Side-chain replacements in a minibinder against a bacterial DNA-binding protein

The starting design is an 87-residue minibinder that lays a strand and a helix against the strands of its target, a bacterial DNA-binding protein.

Target sequence: MNNKPKPISQPESDKYWNGLKNKEIWIQKCKTTNKYQFYPRVHCINCTENDIEWVKISGEATLFSFAIVFLAPTPAFTDDVPYINALIKLKEGPIIPTNLVNINPDPEKIKIGIKVKPVFEKIDENLTLLKFEPSEQTSN

Starting design: GSFRDELRAVLRSFLSRYEGYFEYDEEEPDAPFDTDLAFEILRRFVQFEIDQGYYVLPRRFTAEELKELLVVRNRRGRLVFRFKDEQ

Every structure and outcome here reflects a computed view of the interface, not a measurement.

Binder Arg17, Glu19 and Tyr21, running from helix 1 into strand 1, form backbone hydrogen bonds with target Phe70, Ile68 and Phe66. Helix 2 sets Leu37, Ile41, Arg44, Phe45, Phe48 and Glu49 against the target's strands. In the following loop, binder Tyr54 rests on target Pro73, Phe77 and Tyr83. This design is the initial running best.

Design 1. E49F is classed as strongly affinity-reducing in the prediction. Binder Glu49, on helix 2, hydrogen-bonds to target Tyr83 and Asn85, whereas the phenylalanine variant cannot be placed reliably on the target. The ring cannot make those bonds, which suggests that this spot needs a polar partner.

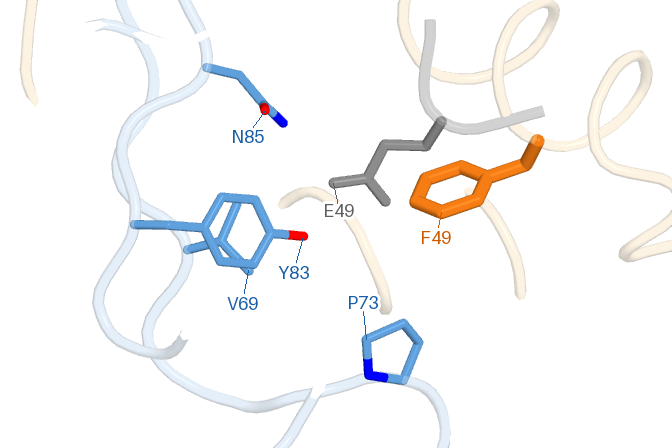
E49F laid onto the earlier pose, with the old side chain gray, the new one orange, and target residues including Tyr83 and Asn85 blue. Here and below, any dashes link polar atoms that lie close in one sampled model; a bond that most other predictions lack is treated as absent in the text.

Design 2. G53M is predicted to make the binder far looser than the running best. Binder Gly53, in a loop, only grazes target Pro5, and with methionine no dependable binding mode emerges. So slight a contact explains little, but the loop may need glycine's backbone freedom or lack room for a side chain.

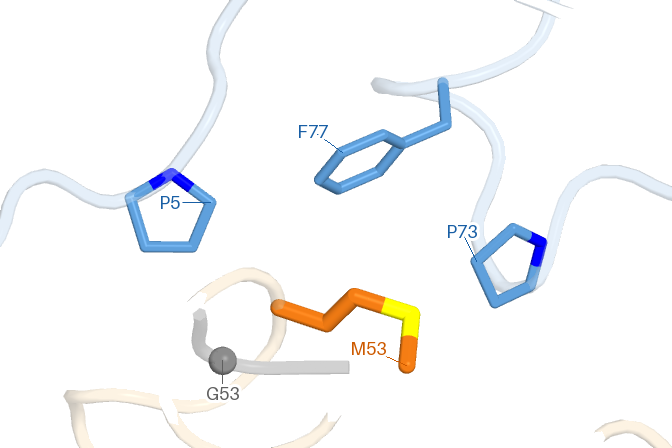
G53M with target Pro5, Pro73 and Phe77.

Design 3. With F45A, the binder is expected to hold the target far more loosely. Binder Phe45, on helix 2, lies across target Ser65, Phe66, Ala67, Asn85, Ala86 and Leu87. With alanine, the binder's placement becomes uncertain, probably because a methyl group leaves this broad patch uncovered.

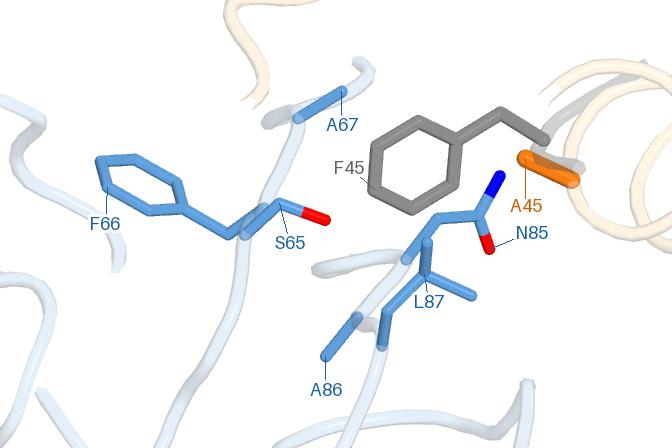
F45A with target Ser65 to Ala67 and Asn85 to Leu87.

Design 4. F48A: a worse binder, as modelled. Binder Phe48, a helical turn beyond Phe45, covers target Asn85, Pro97, Thr98 and Asn99, while alanine reaches only Pro97. Aromatic faces pack well against proline rings, and losing that fit is a plausible cause.

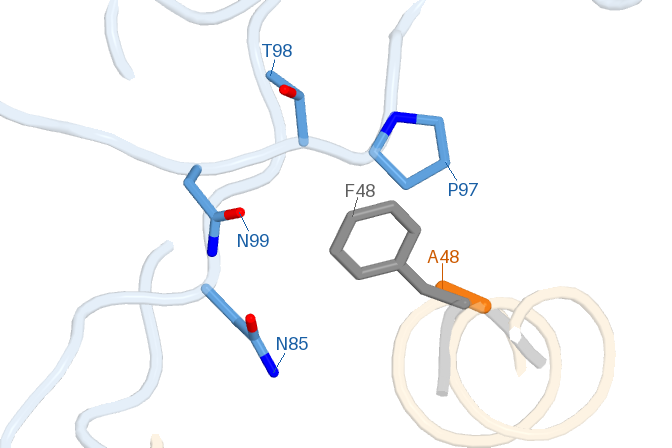
F48A with target Asn85, Pro97, Thr98 and Asn99.

Design 5. The computed binding change for F48T is a decrease. Threonine gives up the binder ring's packing and merely brushes target Pro97. Its short, branched side chain seems a poor stand-in for a flat ring, and is also generally less suited to a helix.

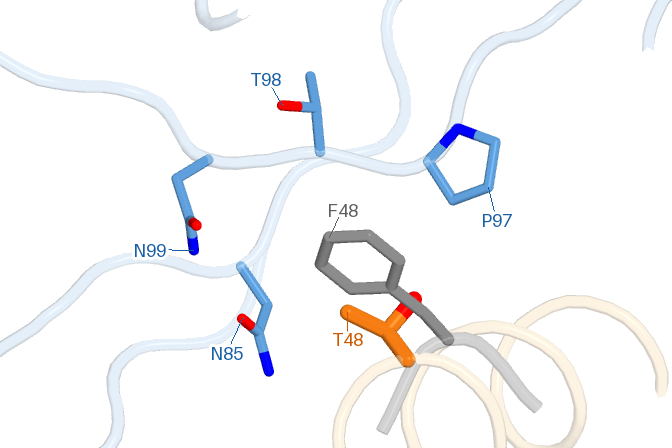
F48T beside target Asn85 and Pro97 to Asn99.

Design 6. For F48G, the predicted class is strongly affinity-reducing. Glycine keeps no lasting contact with the patch around target Pro97. Hydrogen bonds also disappear from binder Arg17 to the target Leu71 backbone and from binder Glu49 to target Tyr83. Removing the ring while making the helix more flexible may unsettle the wider interface.

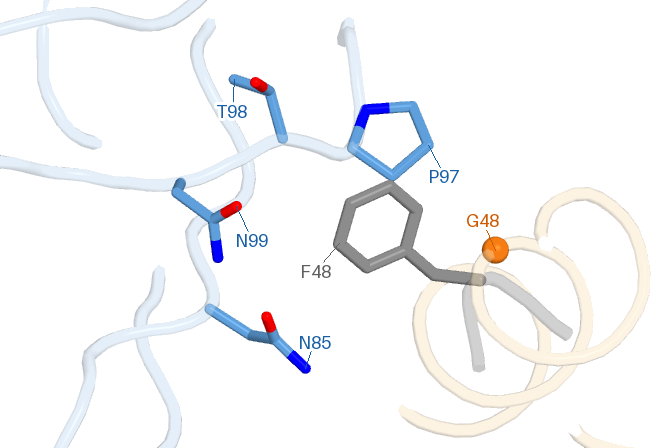
F48G shown with target Asn85, Pro97, Thr98 and Asn99.

Design 7. R17W likely makes a far looser binder than the running best, according to the prediction. Besides its backbone pairing, binder Arg17 lies against target Val69, Leu71 and Pro73 and hydrogen-bonds to Tyr83 and the Leu71 backbone. The tryptophan variant yields no trustworthy complex. A rigid, bulky indole presumably cannot match arginine's flexible reach and polar tip.

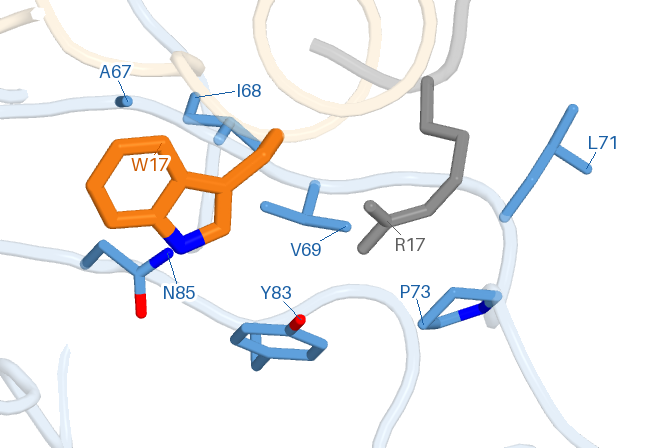
R17W laid onto the earlier pose, near target Val69, Leu71, Pro73 and Tyr83.

Design 8. With G20I, the binder is modelled to hold the target more tightly. Binder Gly20, in strand 1, grazes target Phe66 and Ala67, and isoleucine adds only a faint touch on Ser65. These contacts hardly explain the gain. Isoleucine favors strand geometry much more than glycine does, so it may steady the segment that pairs with the target. G20I is carried forward.

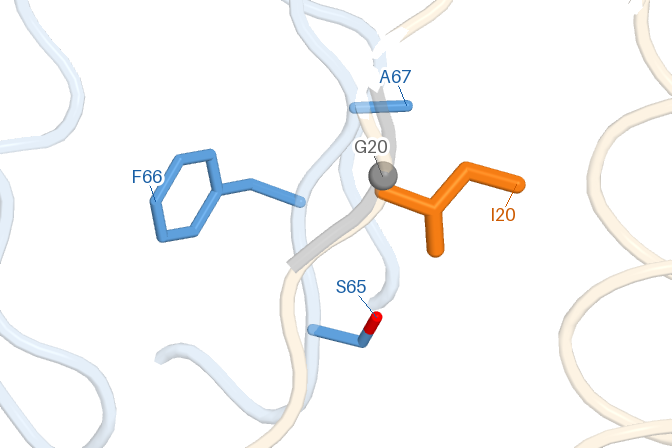
G20I with target Ser65, Phe66 and Ala67.

Design 9. I41L: a worse predicted binder. In the running best, binder Ile41 on helix 2 sits against target Phe64 and Leu87. Leucine keeps Phe64 but trades Leu87 for Ser65, and binder Phe22 loses its own contact with target Phe64. The two side chains are equal in size, so the position of the branch appears to matter.

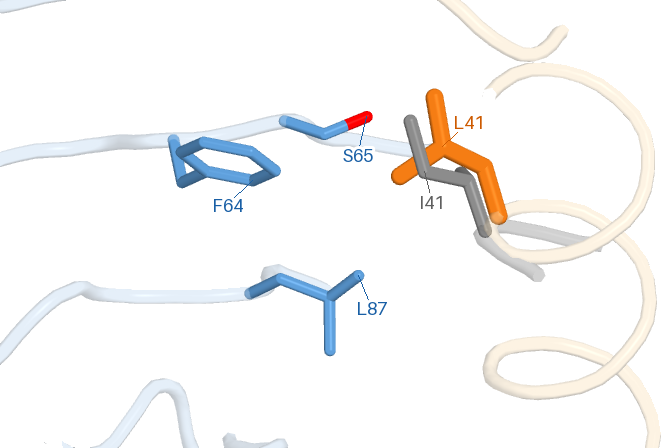
I41L with target Phe64, Ser65 and Leu87.

Design 10. For F48M, predicted binding decreases. Methionine meets target Asn85, Pro97 and Thr98, just as binder Phe48 does in the running best, so the contacts leave the loss unexplained. A flexible chain may fit this surface less snugly than a rigid ring.

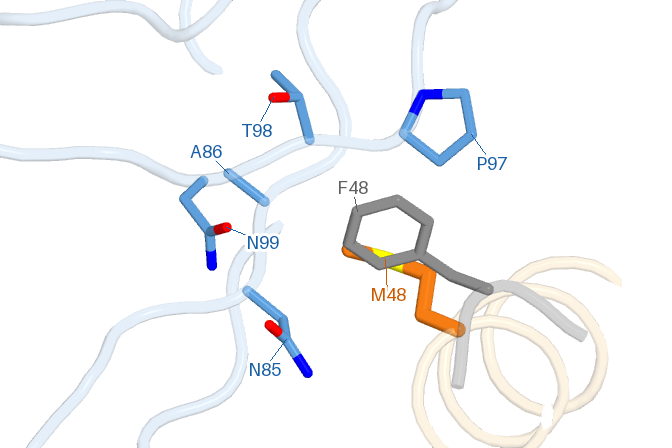
F48M with target Asn85, Ala86 and Pro97 to Asn99.

Design 11. F45N is computed to be strongly affinity-reducing. The binder ring's broad coverage shrinks to glancing contacts with target Ala67, Asn85 and Leu87. Binder Tyr21 also loses its backbone hydrogen bond to target Ser65, and binder Glu49 its bond to target Tyr83. A small polar amide apparently cannot seat the helix on this largely nonpolar patch.

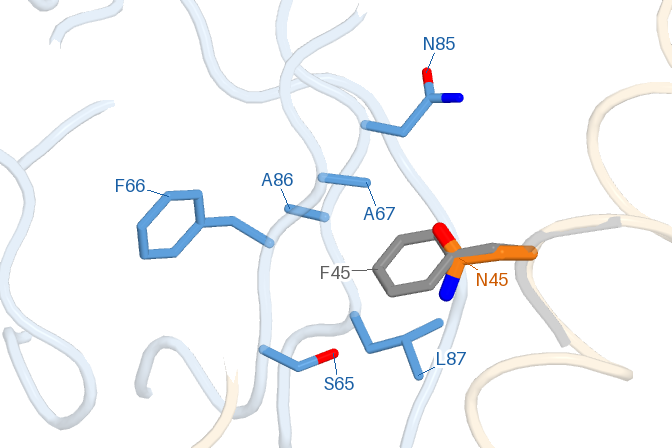
F45N beside target Ser65 to Ala67 and Asn85 to Leu87.

Design 12. Y54K is expected to make the binder tighter than the running best. Like the tyrosine, lysine in this binder loop rests on target Pro73 and Phe77, but it adds a hydrogen bond to Tyr83. Binder Tyr55 now meets target Pro73, and binder Arg17 shifts a hydrogen bond from the backbone of target Leu71 to that of Ala72. Lysine's nonpolar stem and amine tip seem to suit this mixed surface, though the neighboring adjustments may contribute. Y54K joins G20I in the running best.

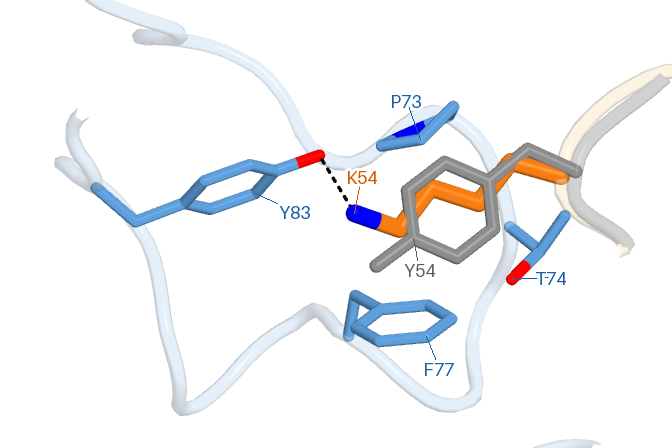
Y54K with target Pro73, Thr74, Phe77 and Tyr83.

Design 13. With F45L, the modelled grip on the target is looser. Leucine retains target Asn85 and Leu87 but gives up the binder ring's packing on Ser65, Phe66, Ala67 and Ala86. Hydrophobic bulk appears to do only part of the job without the ring's breadth.

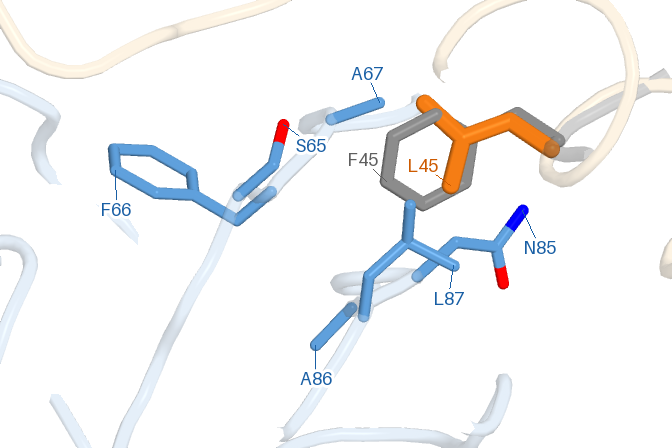
F45L with target Ser65, Phe66, Ala67, Asn85, Ala86 and Leu87.

Design 14. F45S: a far worse binder in the prediction. Serine makes no persistent contact with the patch that binder Phe45 covers. Hydrogen bonds from binder Arg17 to target Ala72 and from binder Tyr21 to target Ser65 also vanish. As with asparagine, the wider losses suggest that the ring helps position the rest of the interface.

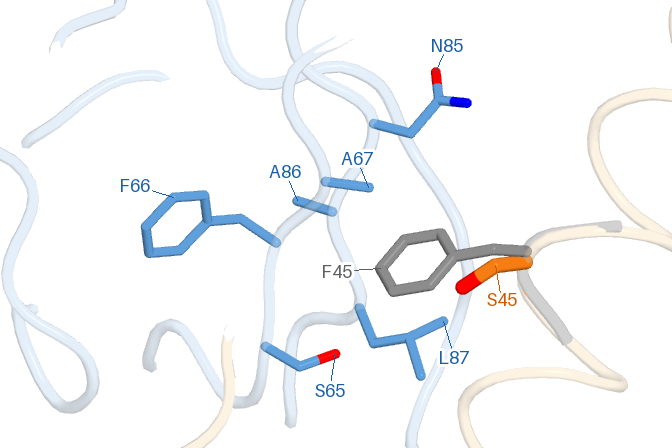
F45S shown with target Ser65 to Ala67 and Asn85 to Leu87.

Design 15. The expected binding change for F48L is a large decrease. Leucine still touches target Asn85, Pro97 and Thr98, the partners of binder Phe48, so the contacts do not account for the drop. Taken with the methionine result, this points to a need for aromatic shape beyond hydrophobicity alone.

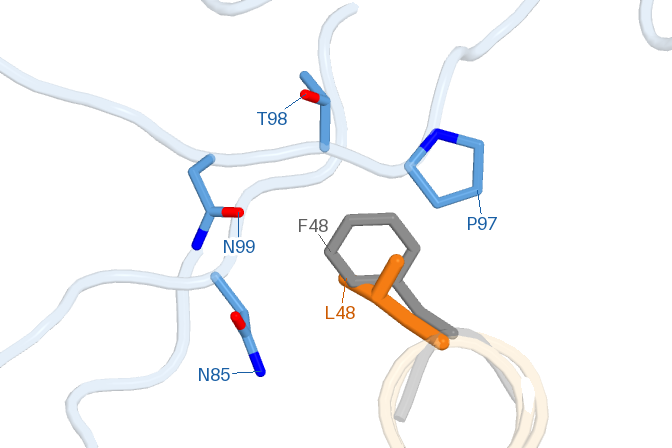
F48L with target Asn85, Pro97, Thr98 and Asn99.

Design 16. R44M is classed as roughly affinity-neutral in the prediction. Binder Arg44, on helix 2, leans on target Leu87 and hydrogen-bonds to the Ile95 backbone. Methionine loses that bond but packs against both residues, which may be an even trade. The running best keeps arginine.

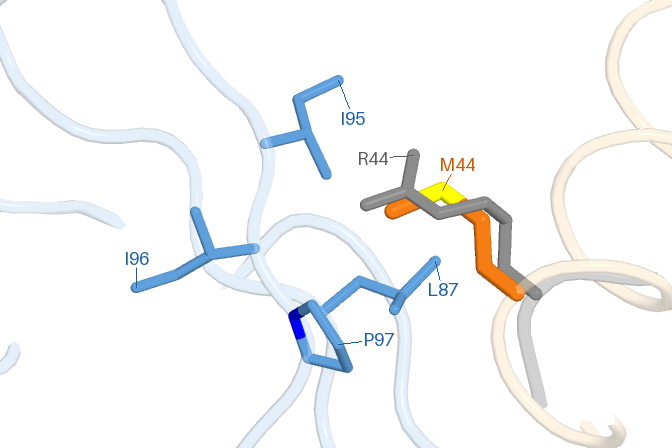
R44M with target Leu87, Ile95, Ile96 and Pro97.

Design 17. Y18T is predicted to give a tighter binder than the running best. At this position in binder strand 1, both tyrosine and threonine contact target Val69, so the direct contacts do not explain the gain. Elsewhere, binder Glu49 gains packing against target Tyr83. The smaller, strand-favoring threonine may let the interface settle more closely. Y18T is kept.

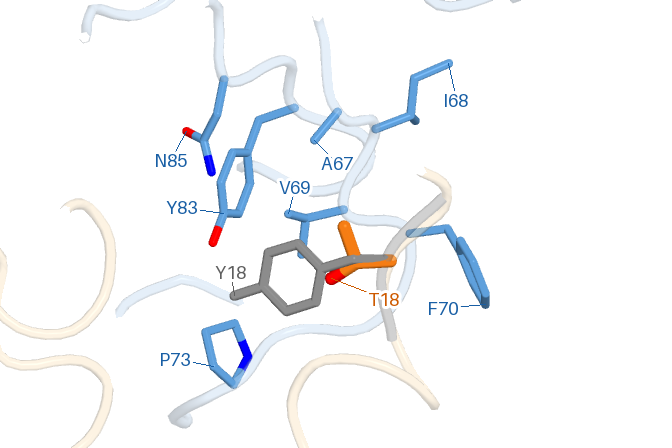
Y18T with target residues including Ala67, Val69 and Tyr83.

The best design overall carries Y18T/G20I/Y54K. Its interface is confidently modelled, and it is predicted to bind far better than the starting design.

Final sequence: GSFRDELRAVLRSFLSRTEIYFEYDEEEPDAPFDTDLAFEILRRFVQFEIDQGKYVLPRRFTAEELKELLVVRNRRGRLVFRFKDEQ

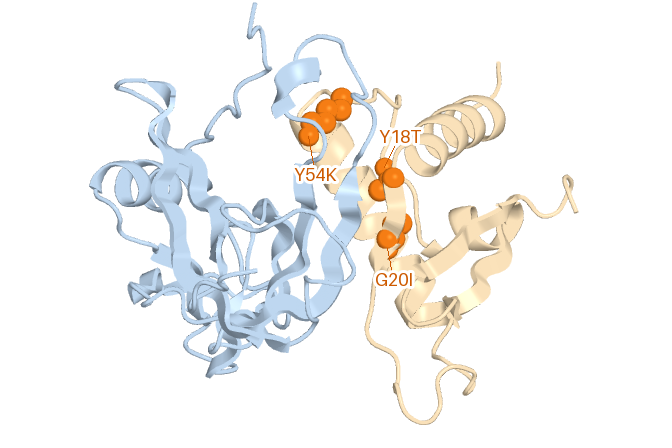
The final complex, with the target pale blue, the binder pale orange and the Y18T/G20I/Y54K side chains as orange spheres.

Against this target, the predictions favor a binder strand that pairs with the backbone from target Phe66 to Phe70, with the strand-forming Thr18 and Ile20 between the bonding residues. Beside it, they favor a helix presenting Phe45 across the target's strands, Phe48 on target Pro97, and Ile41 against target Phe64 and Leu87. Binder position 44 accepts either arginine or methionine. Around target Tyr83 and the Pro73 loop, the preference is for flexible side chains with hydrogen-bonding tips, namely binder Arg17, Glu49 and Lys54.

On the binder, the predictions argue against smaller or non-aromatic residues at positions 45 and 48, leucine at 41, bulky aromatics at 17 and 49, and methionine in place of the loop's Gly53.